# Tracing a nanobody's interface with a Paenibacillus phage ABA sandwich protein

The starting design is a 116-residue nanobody modelled against a phage ABA sandwich domain-containing protein from Paenibacillus. Every structure and binding effect here is computed; none has been measured.

Target sequence: MRDVDMDRLVVVDVLQREEDMVAGEDFIGLKEPSGEIRVFKPSQSMDDAMEVAKYVHLFEDGYILHYIKGAFTQKWIWQISRVTEDGIQGFTSGDTPALAICMACLLKSGLKK

Starting binder: EVKLVESGGGLVQPGGSLRLSCAASGSDFPFVLMGWYRQTPGKQRDLVADIFVTGRTNYGDSVKGRFTISRDNTKNTVYLQMNSLKPEDTAVYYCYGEDVDDEEYWGQGTQVTVSS

In silico complex, binder last:
Amino acid sequence: MRDVDMDRLVVVDVLQREEDMVAGEDFIGLKEPSGEIRVFKPSQSMDDAMEVAKYVHLFEDGYILHYIKGAFTQKWIWQISRVTEDGIQGFTSGDTPALAICMACLLKSGLKK
Amino acid sequence: EVKLVESGGGLVQPGGSLRLSCAASGSDFPFVLMGWYRQTPGKQRDLVADIFVTGRTNYGDSVKGRFTISRDNTKNTVYLQMNSLKPEDTAVYYCYGEDVDDEEYWGQGTQVTVSS
């Protein structure tokens, strides 16, 4: 999935702000209450990714972001894991920390439904 | 190595039902998008249905109301419930998935034949 398609999915399915979205070919804009439109790139911007993480309470609910070696690929990946009484359970991953956060927020939003 | 393995295809009479399943192996984490395409000989693959990790779905016009896509993110598995089958639904059905890092994966395909 392209970064802009990930960003759109986050706006629609996590933030539920489709009515505020201004979609370009390669970017997503969000209309703020002030009337300003800001570029929104949670798939590429850690500031934007952390905004989404805060909205869904990702880290407050016991998830962690860490950089570990993948068991199957033997490559270093960014992983979101859930810390439970039974230990650390992998939740999702991505090639960048922003992508891992976006994917975790998408997954966590599905759990609320 | 990531592999998508389809099951549930076969021969069915018109008006019948089938349930397709596709499980991903070699990946510990869900795909951002999973779905089904179908192909008849000499034609391009057509979207049947897909489903995002959030549960948002899209359907091809010819299958809306008859087919239902669902997924189990804990098993990295997608399902296609196919009801009210028609001879026109006869095709090879391919599972596909996209990961968060924009990699695409395809299954080997499973034959569905709807024969009067």

Numbering is sequential along each chain, not an antibody scheme. Residues are the binder's unless marked as the target's.

In CDR1, D28 touches target F72, F29 lies across the target's F91–S93 strand, and V32 meets target M1 and M103. In CDR2, F52 and V53 rest against a largely nonpolar, helical face, while T54 hydrogen-bonds to target D13 and R56 forms a salt bridge with it. In CDR3, V100 sits among target M6, L99 and M103, with D101 and D102 bonding to the backbone of target D95 and M1, respectively. This design is the initial running best.

## F52T/E98D

After F52T/E98D, the binder is predicted to gain affinity over the running best. T52 keeps the phenylalanine's contact with target L9 but leaves target M1. E98 hardly reached that methionine, whereas D98 rests against it and hydrogen-bonds to its backbone. The shorter acid may suit the target's amino terminus better, though neither replacement is isolated. Both carry forward.

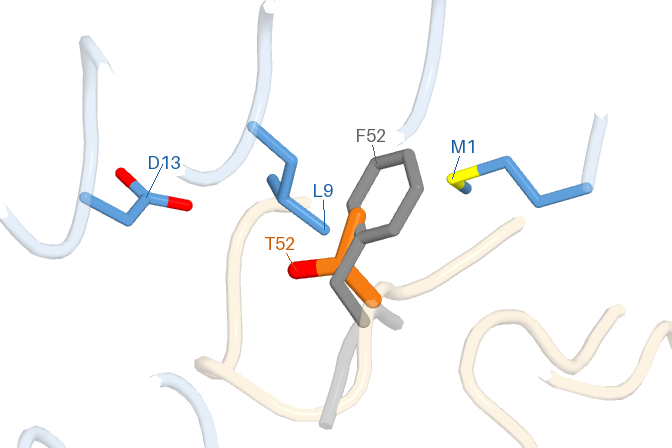
F52T near target M1, L9 and D13, with the old side chain gray, the new one orange and target residues blue. In every panel, a dashed line is a polar contact in that particular model; the text goes by what most predictions agree on, which may be fewer bonds.

## D28T/F29R/V53T

Set against the running best, D28T/F29R/V53T has far inferior predicted binding. No reliable pose emerges, so the new contacts are unknown. Plausibly, charge is a poor substitute for F29's ring on the target strand, and a hydroxyl suits target M103, L106 and L107 less than V53's methyl does.

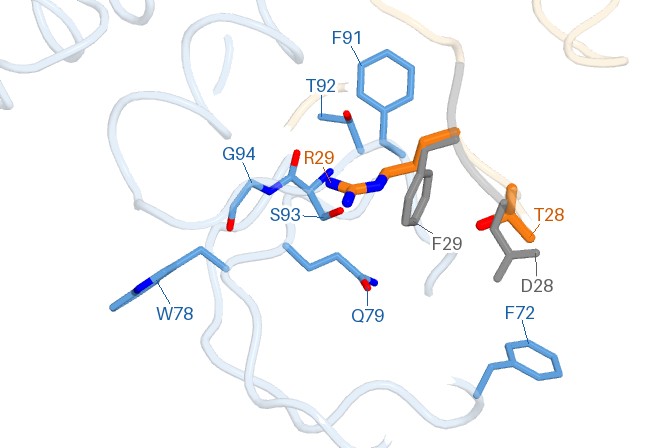
F29R and D28T laid onto the earlier design's pose, near target F72 and F91–G94.

## V100G/D101L/D102E

V100G/D101L/D102E is likely very detrimental to binding relative to the running best. Without a side chain, G100 only grazes target M6 and L99. L101 touches target G94 but cannot make the aspartate's hydrogen bond to target D95, and E102 loses the bonds to the target's M1–R2 backbone.

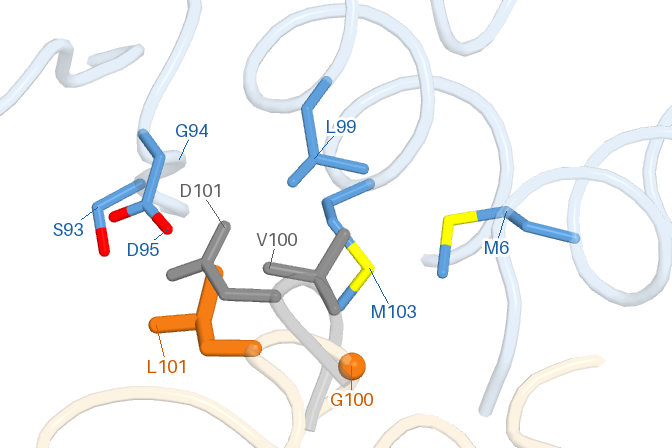
D101L and V100G beside target M6, D95, L99 and M103.

## F29T/V32H/D101T

The binder bearing F29T/V32H/D101T is predicted to stick far worse than the running best. It has no dependable pose to inspect. Losing F29's ring, or putting a larger, polar histidine among target M1, M6 and M103, could each contribute.

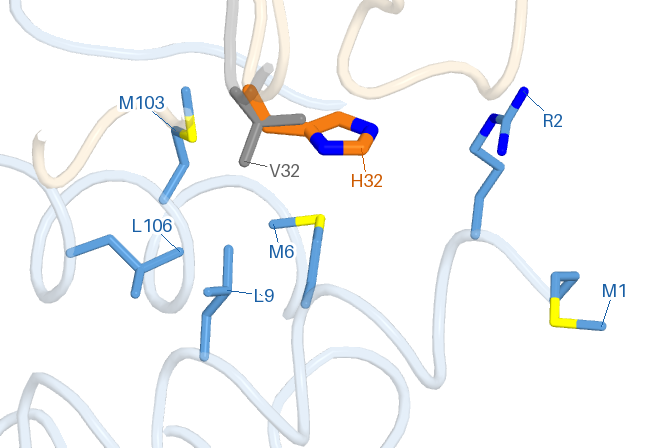
V32H near target M1, M6, L9 and M103.

## V32A/D102V

With V32A/D102V, expect a loss in affinity relative to the running best. A32 retains target M1 but no longer reaches target M6 or M103. V102 cannot replace the aspartate's hydrogen bonds, and neighboring D99 and D101 lose theirs too, suggesting that CDR3 loosens as a unit.

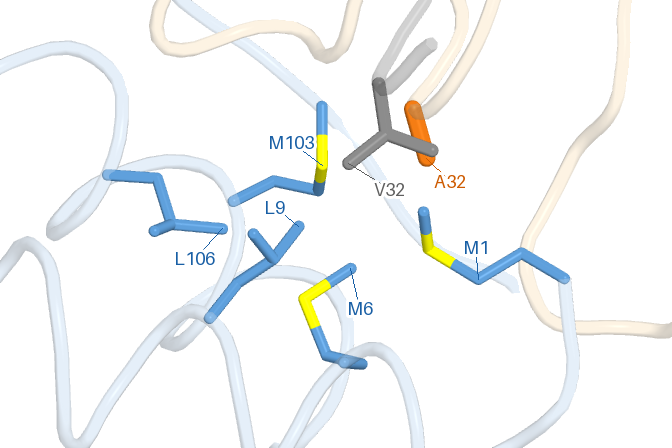
V32A near target M1, M6 and M103.

## V100G/D101L

The V100G/D101L mutant comes out far inferior to the running best in modelled binding. G100 has no lasting contact, L101 again touches only target G94, and D99 and D102 lose their bonds to target M1. So this pair produces a large predicted loss even without D102E, probably in part by vacating the valine's hydrophobic patch.

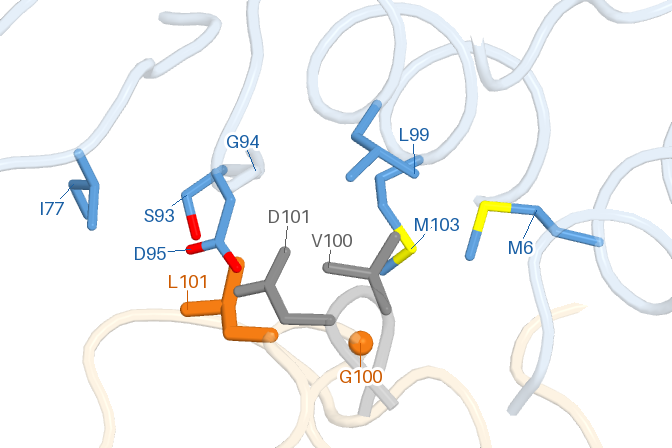
D101L and V100G with target M6, G94, D95, L99 and M103.

## T54F/D101E

Relative to the running best, T54F/D101E is probably highly detrimental to binding. The pose is too uncertain to read. Phenylalanine lacks the hydroxyl that bonded to target D13, while glutamate lengthens an acid already close to the like-charged target D95.

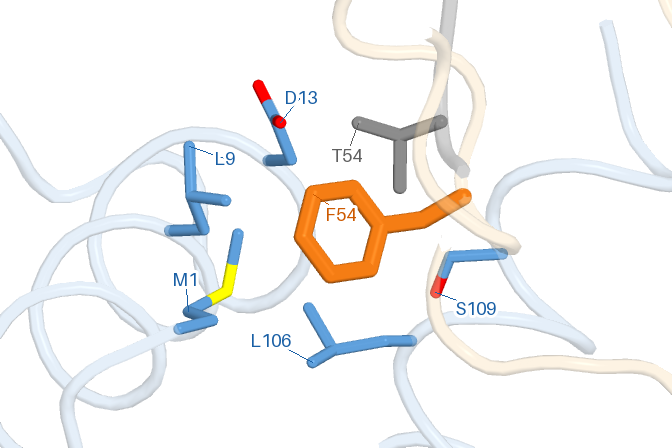
T54F near target L9, D13, L106 and S109.

## D28W/D99E

A binder carrying D28W/D99E is expected to hold the target much less well than the running best. W28 touches target F72, just as the aspartate did, so its bulk finds no new partner. E99 loses the backbone-to-backbone hydrogen bond with target M1. That bond needs no side chain, so a change in loop shape may be responsible.

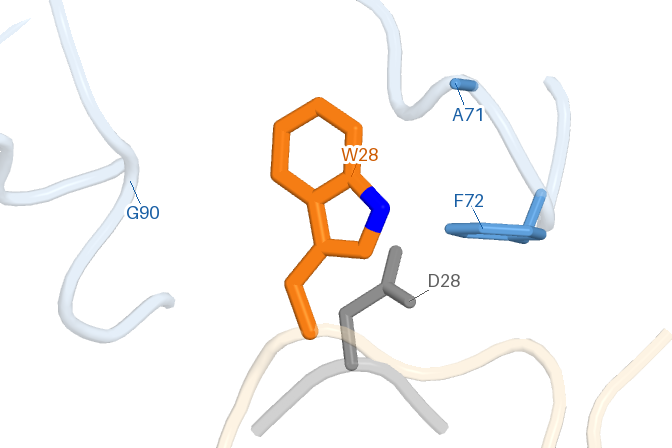
D28W beside target A71, F72 and G90.

## D99N/D102T

After D99N/D102T, predicted affinity falls below the running best's. N99 preserves the backbone bond to target M1, but T102 leaves the target's amino terminus and only brushes target D95. D101 also loses its hydrogen bond. Each replacement removes a negative charge, which might weaken attraction to that positively charged end.

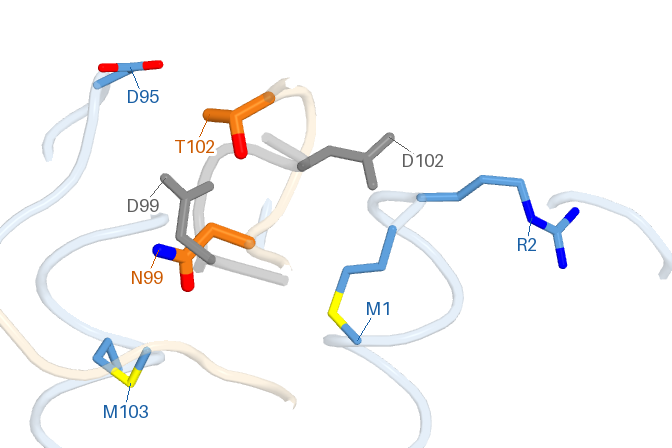
D102T and D99N near target M1, R2 and D95.

## T54W/D102Y

Against the running best, T54W/D102Y shows far inferior computed binding. No trustworthy pose results. Both replacements put large rings where small hydrogen-bonding groups met target D13 and the target's M1–R2 backbone, so crowding and lost bonds are reasonable suspects.

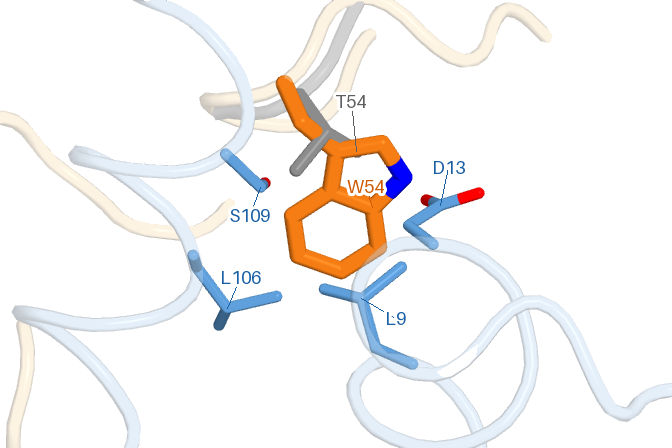
T54W laid onto the earlier design's pose, near target L9, D13 and L106.

## F31M/D99W

F31M/D99W is likely to be very harmful to binding compared with the running best. Position 31 skims target M103 either way. W99 gives up the backbone bond to target M1 for a faint contact with target S93, and V100 and D101 lose contacts too, as though the ring displaces CDR3.

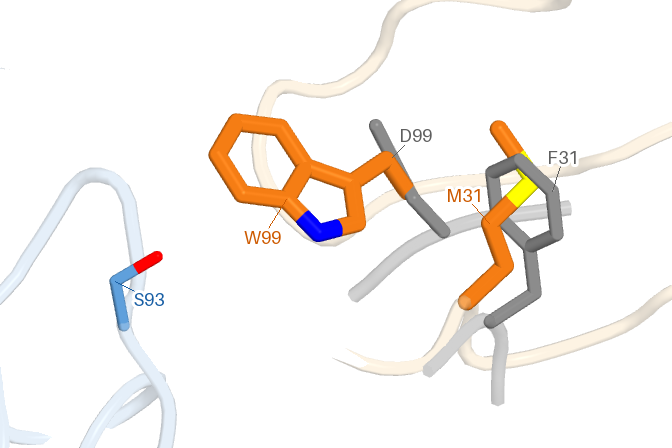
D99W and F31M, with target S93.

## F29G/D101L

The binder bearing F29G/D101L is modelled to stick worse than the running best. G29 leaves the target strand, and L101 trades a hydrogen bond for contact with target I77, G94 and D95. The pose shifts: D28 gains backbone partners at target A71 and F72, but V100 loses target M6 and L99.

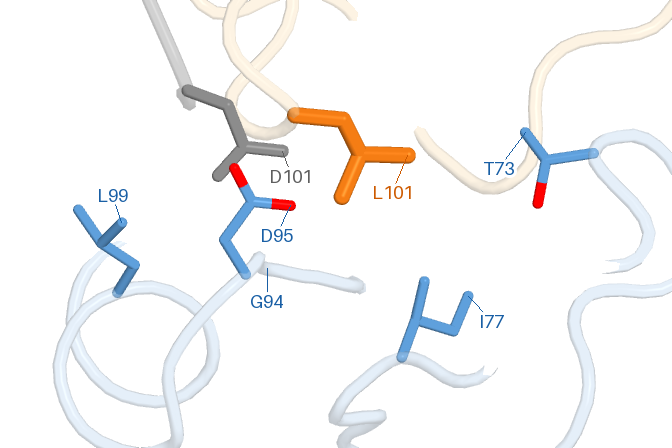
D101L near target I77, G94 and D95.

## G26L/T52I

After G26L/T52I, the binder should gain affinity over the running best, according to the prediction. Glycine had no stable contact, whereas L26 lies against target F72, and D28 gains a hydrogen bond to that residue's backbone. I52 offers target L9 a fully nonpolar neighbor. Either hydrophobic pairing could help, and both replacements carry forward.

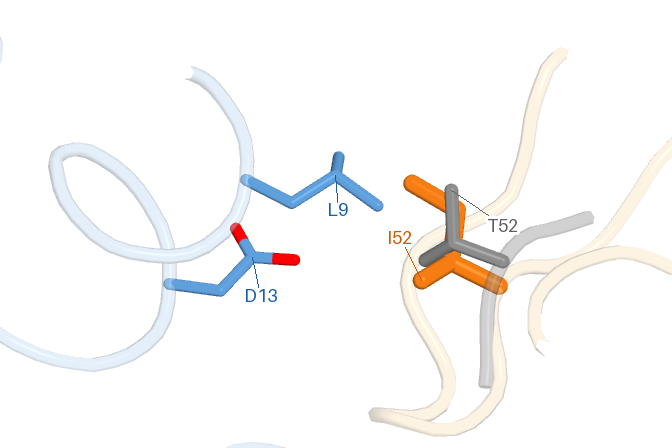
T52I beside target L9 and D13.

## P30I/I52T/D102G

Compared with the running best, P30I/I52T/D102G has inferior predicted binding. I30 contacts target M103 and L107 more fully than proline did, and T52 still meets target L9. However, G102 loses the bonds to the target's amino terminus, and F29 leaves target Q79, G90 and F91. Those losses may outweigh the new packing.

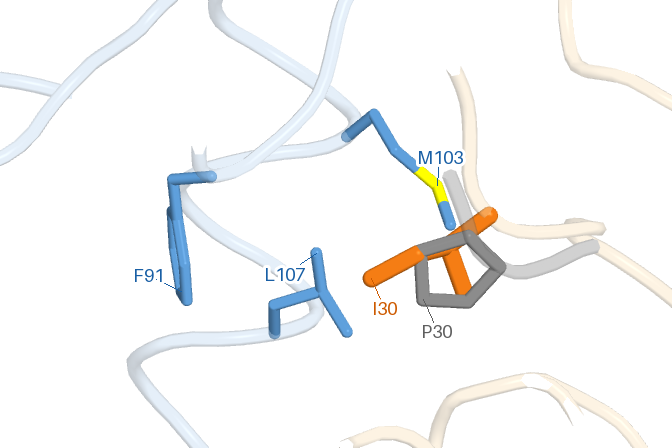
P30I near target F91, M103 and L107.

## V53I/D98I

V53I/D98I is likely very unfavorable for binding relative to the running best. I53 adds contact with target L106, but I98 cannot supply the aspartate's hydrogen bond to target M1. The target's first residues appear to rearrange toward L33 and Y37, and D99 loses its backbone bond.

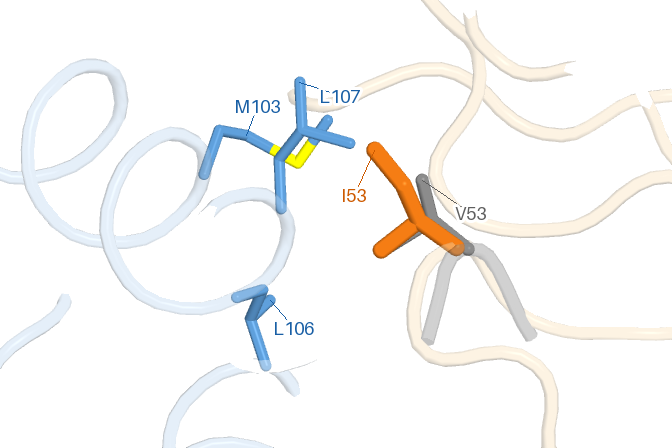
V53I against target M103, L106 and L107.

## P30V/D102Q

With P30V/D102Q, the binder is expected to stick worse than the running best. V30 gains firmer contact with target M103, while F29 again leaves target Q79, G90 and F91. Q102 still touches target M1 and R2 but makes no hydrogen bond, hinting that proximity alone is insufficient here.

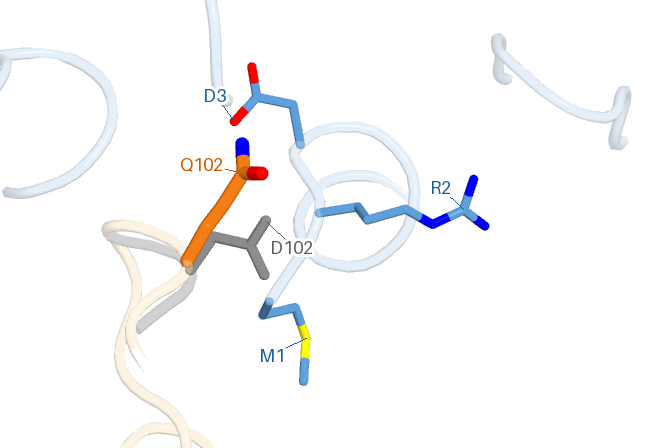
D102Q beside target M1, R2 and D3.

## F31K/V32L

After F31K/V32L, predicted affinity drops far below the running best's. K31, like the phenylalanine, only skirts target M103. L32 exchanges target M6 for target L9, while I52 loses L9 and D98 loses packing with target M1. Leucine may crowd this spot, although the added charge could also matter.

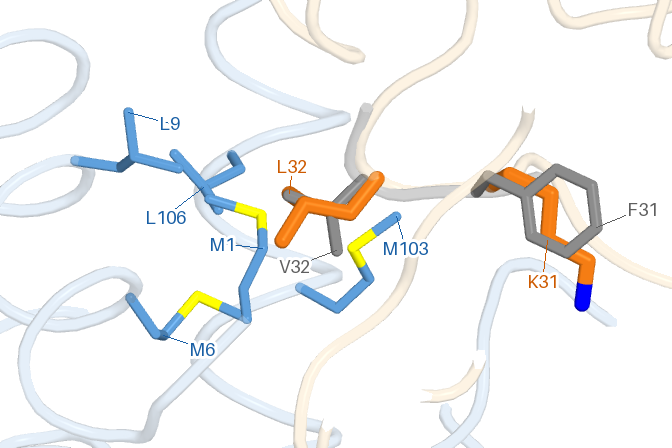
V32L and F31K with target M1, M6, L9 and M103.

## P30Q/V32P/D101N

Set against the running best, P30Q/V32P/D101N has superior predicted binding. Q30 turns a marginal position into one that contacts target T92 and M103 and hydrogen-bonds to the target S93 backbone. Compact P32 keeps the valine's partners. N101 retains the bond to target D95 without the like charge, presumably easing repulsion. F29 shifts toward target G94, and D28 gains a backbone bond to target S93. Credit cannot be divided, and all three carry forward.

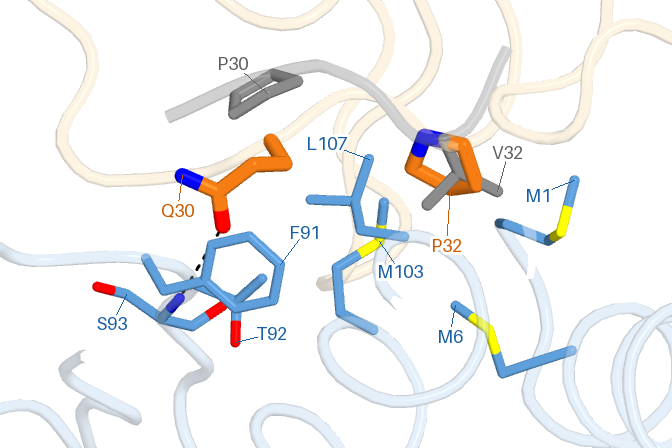
V32P and P30Q near target M1, M6, T92, S93 and M103.

## D28Q/F29K/D102M

Relative to the running best, D28Q/F29K/D102M is likely severely detrimental to binding. D28 had hydrogen-bonded along the target's A71–T73 loop, with F29 against target I77, S93 and G94; neither Q28 nor K29 holds any contact. L26 and Q30 lose interactions as well, and M102 abandons the target's amino terminus for target M6.

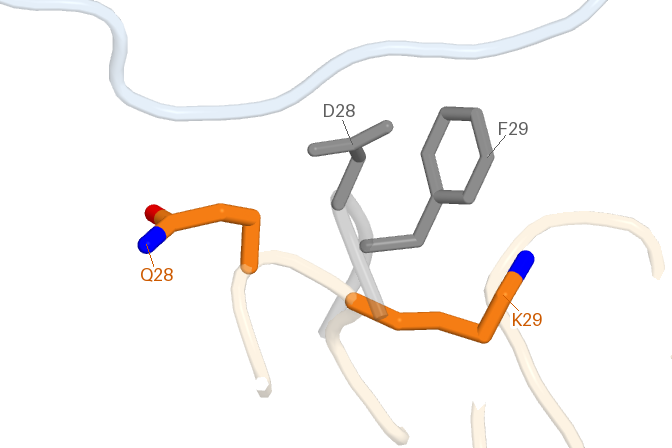
D28Q and F29K, with the old binder laid onto the new pose and no target residue close enough to draw.

## What the target wants from a binder

The best design overall carries G26L/P30Q/V32P/F52I/E98D/D101N. It has a confidently modelled interface and is predicted to bind far better than the start.

Final binder: EVKLVESGGGLVQPGGSLRLSCAASLSDFQFPLMGWYRQTPGKQRDLVADIIVTGRTNYGDSVKGRFTISRDNTKNTVYLQMNSLKPEDTAVYYCYGDDVNDEEYWGQGTQVTVSS

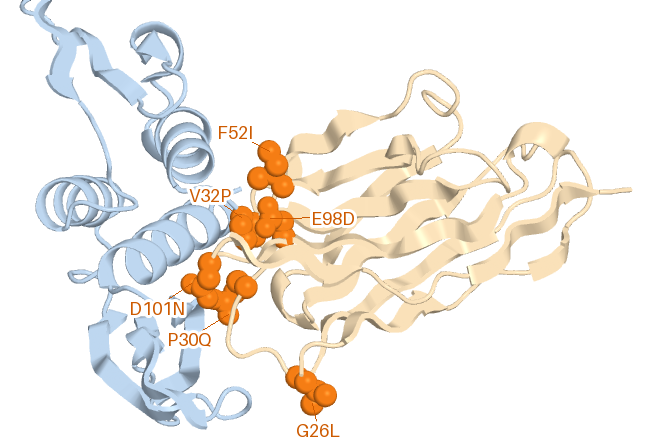
The whole final complex, with the target pale blue, the binder pale orange and side chains that differ from the start as orange spheres.

Since replacements came in groups, the preferences at individual positions are inferences. The predictions favor modest nonpolar side chains against the target's helices: valine or proline at 32, isoleucine at 52, and valines at 53 and 100. Along the target's strands and F72 loop, they favor L26 and F29 for packing, with D28 and Q30 for hydrogen bonds.

The polar anchors seem to need a close fit: T54 and R56 at target D13, aspartates at 98, 99 and 102 around the target's amino terminus, and neutral, hydrogen-bonding N101 beside target D95. The predictions argue against large rings at 28, 54 and 99, positive charge at 29, glycine at 100, and replacing D102, since every mutant that changes it loses predicted affinity.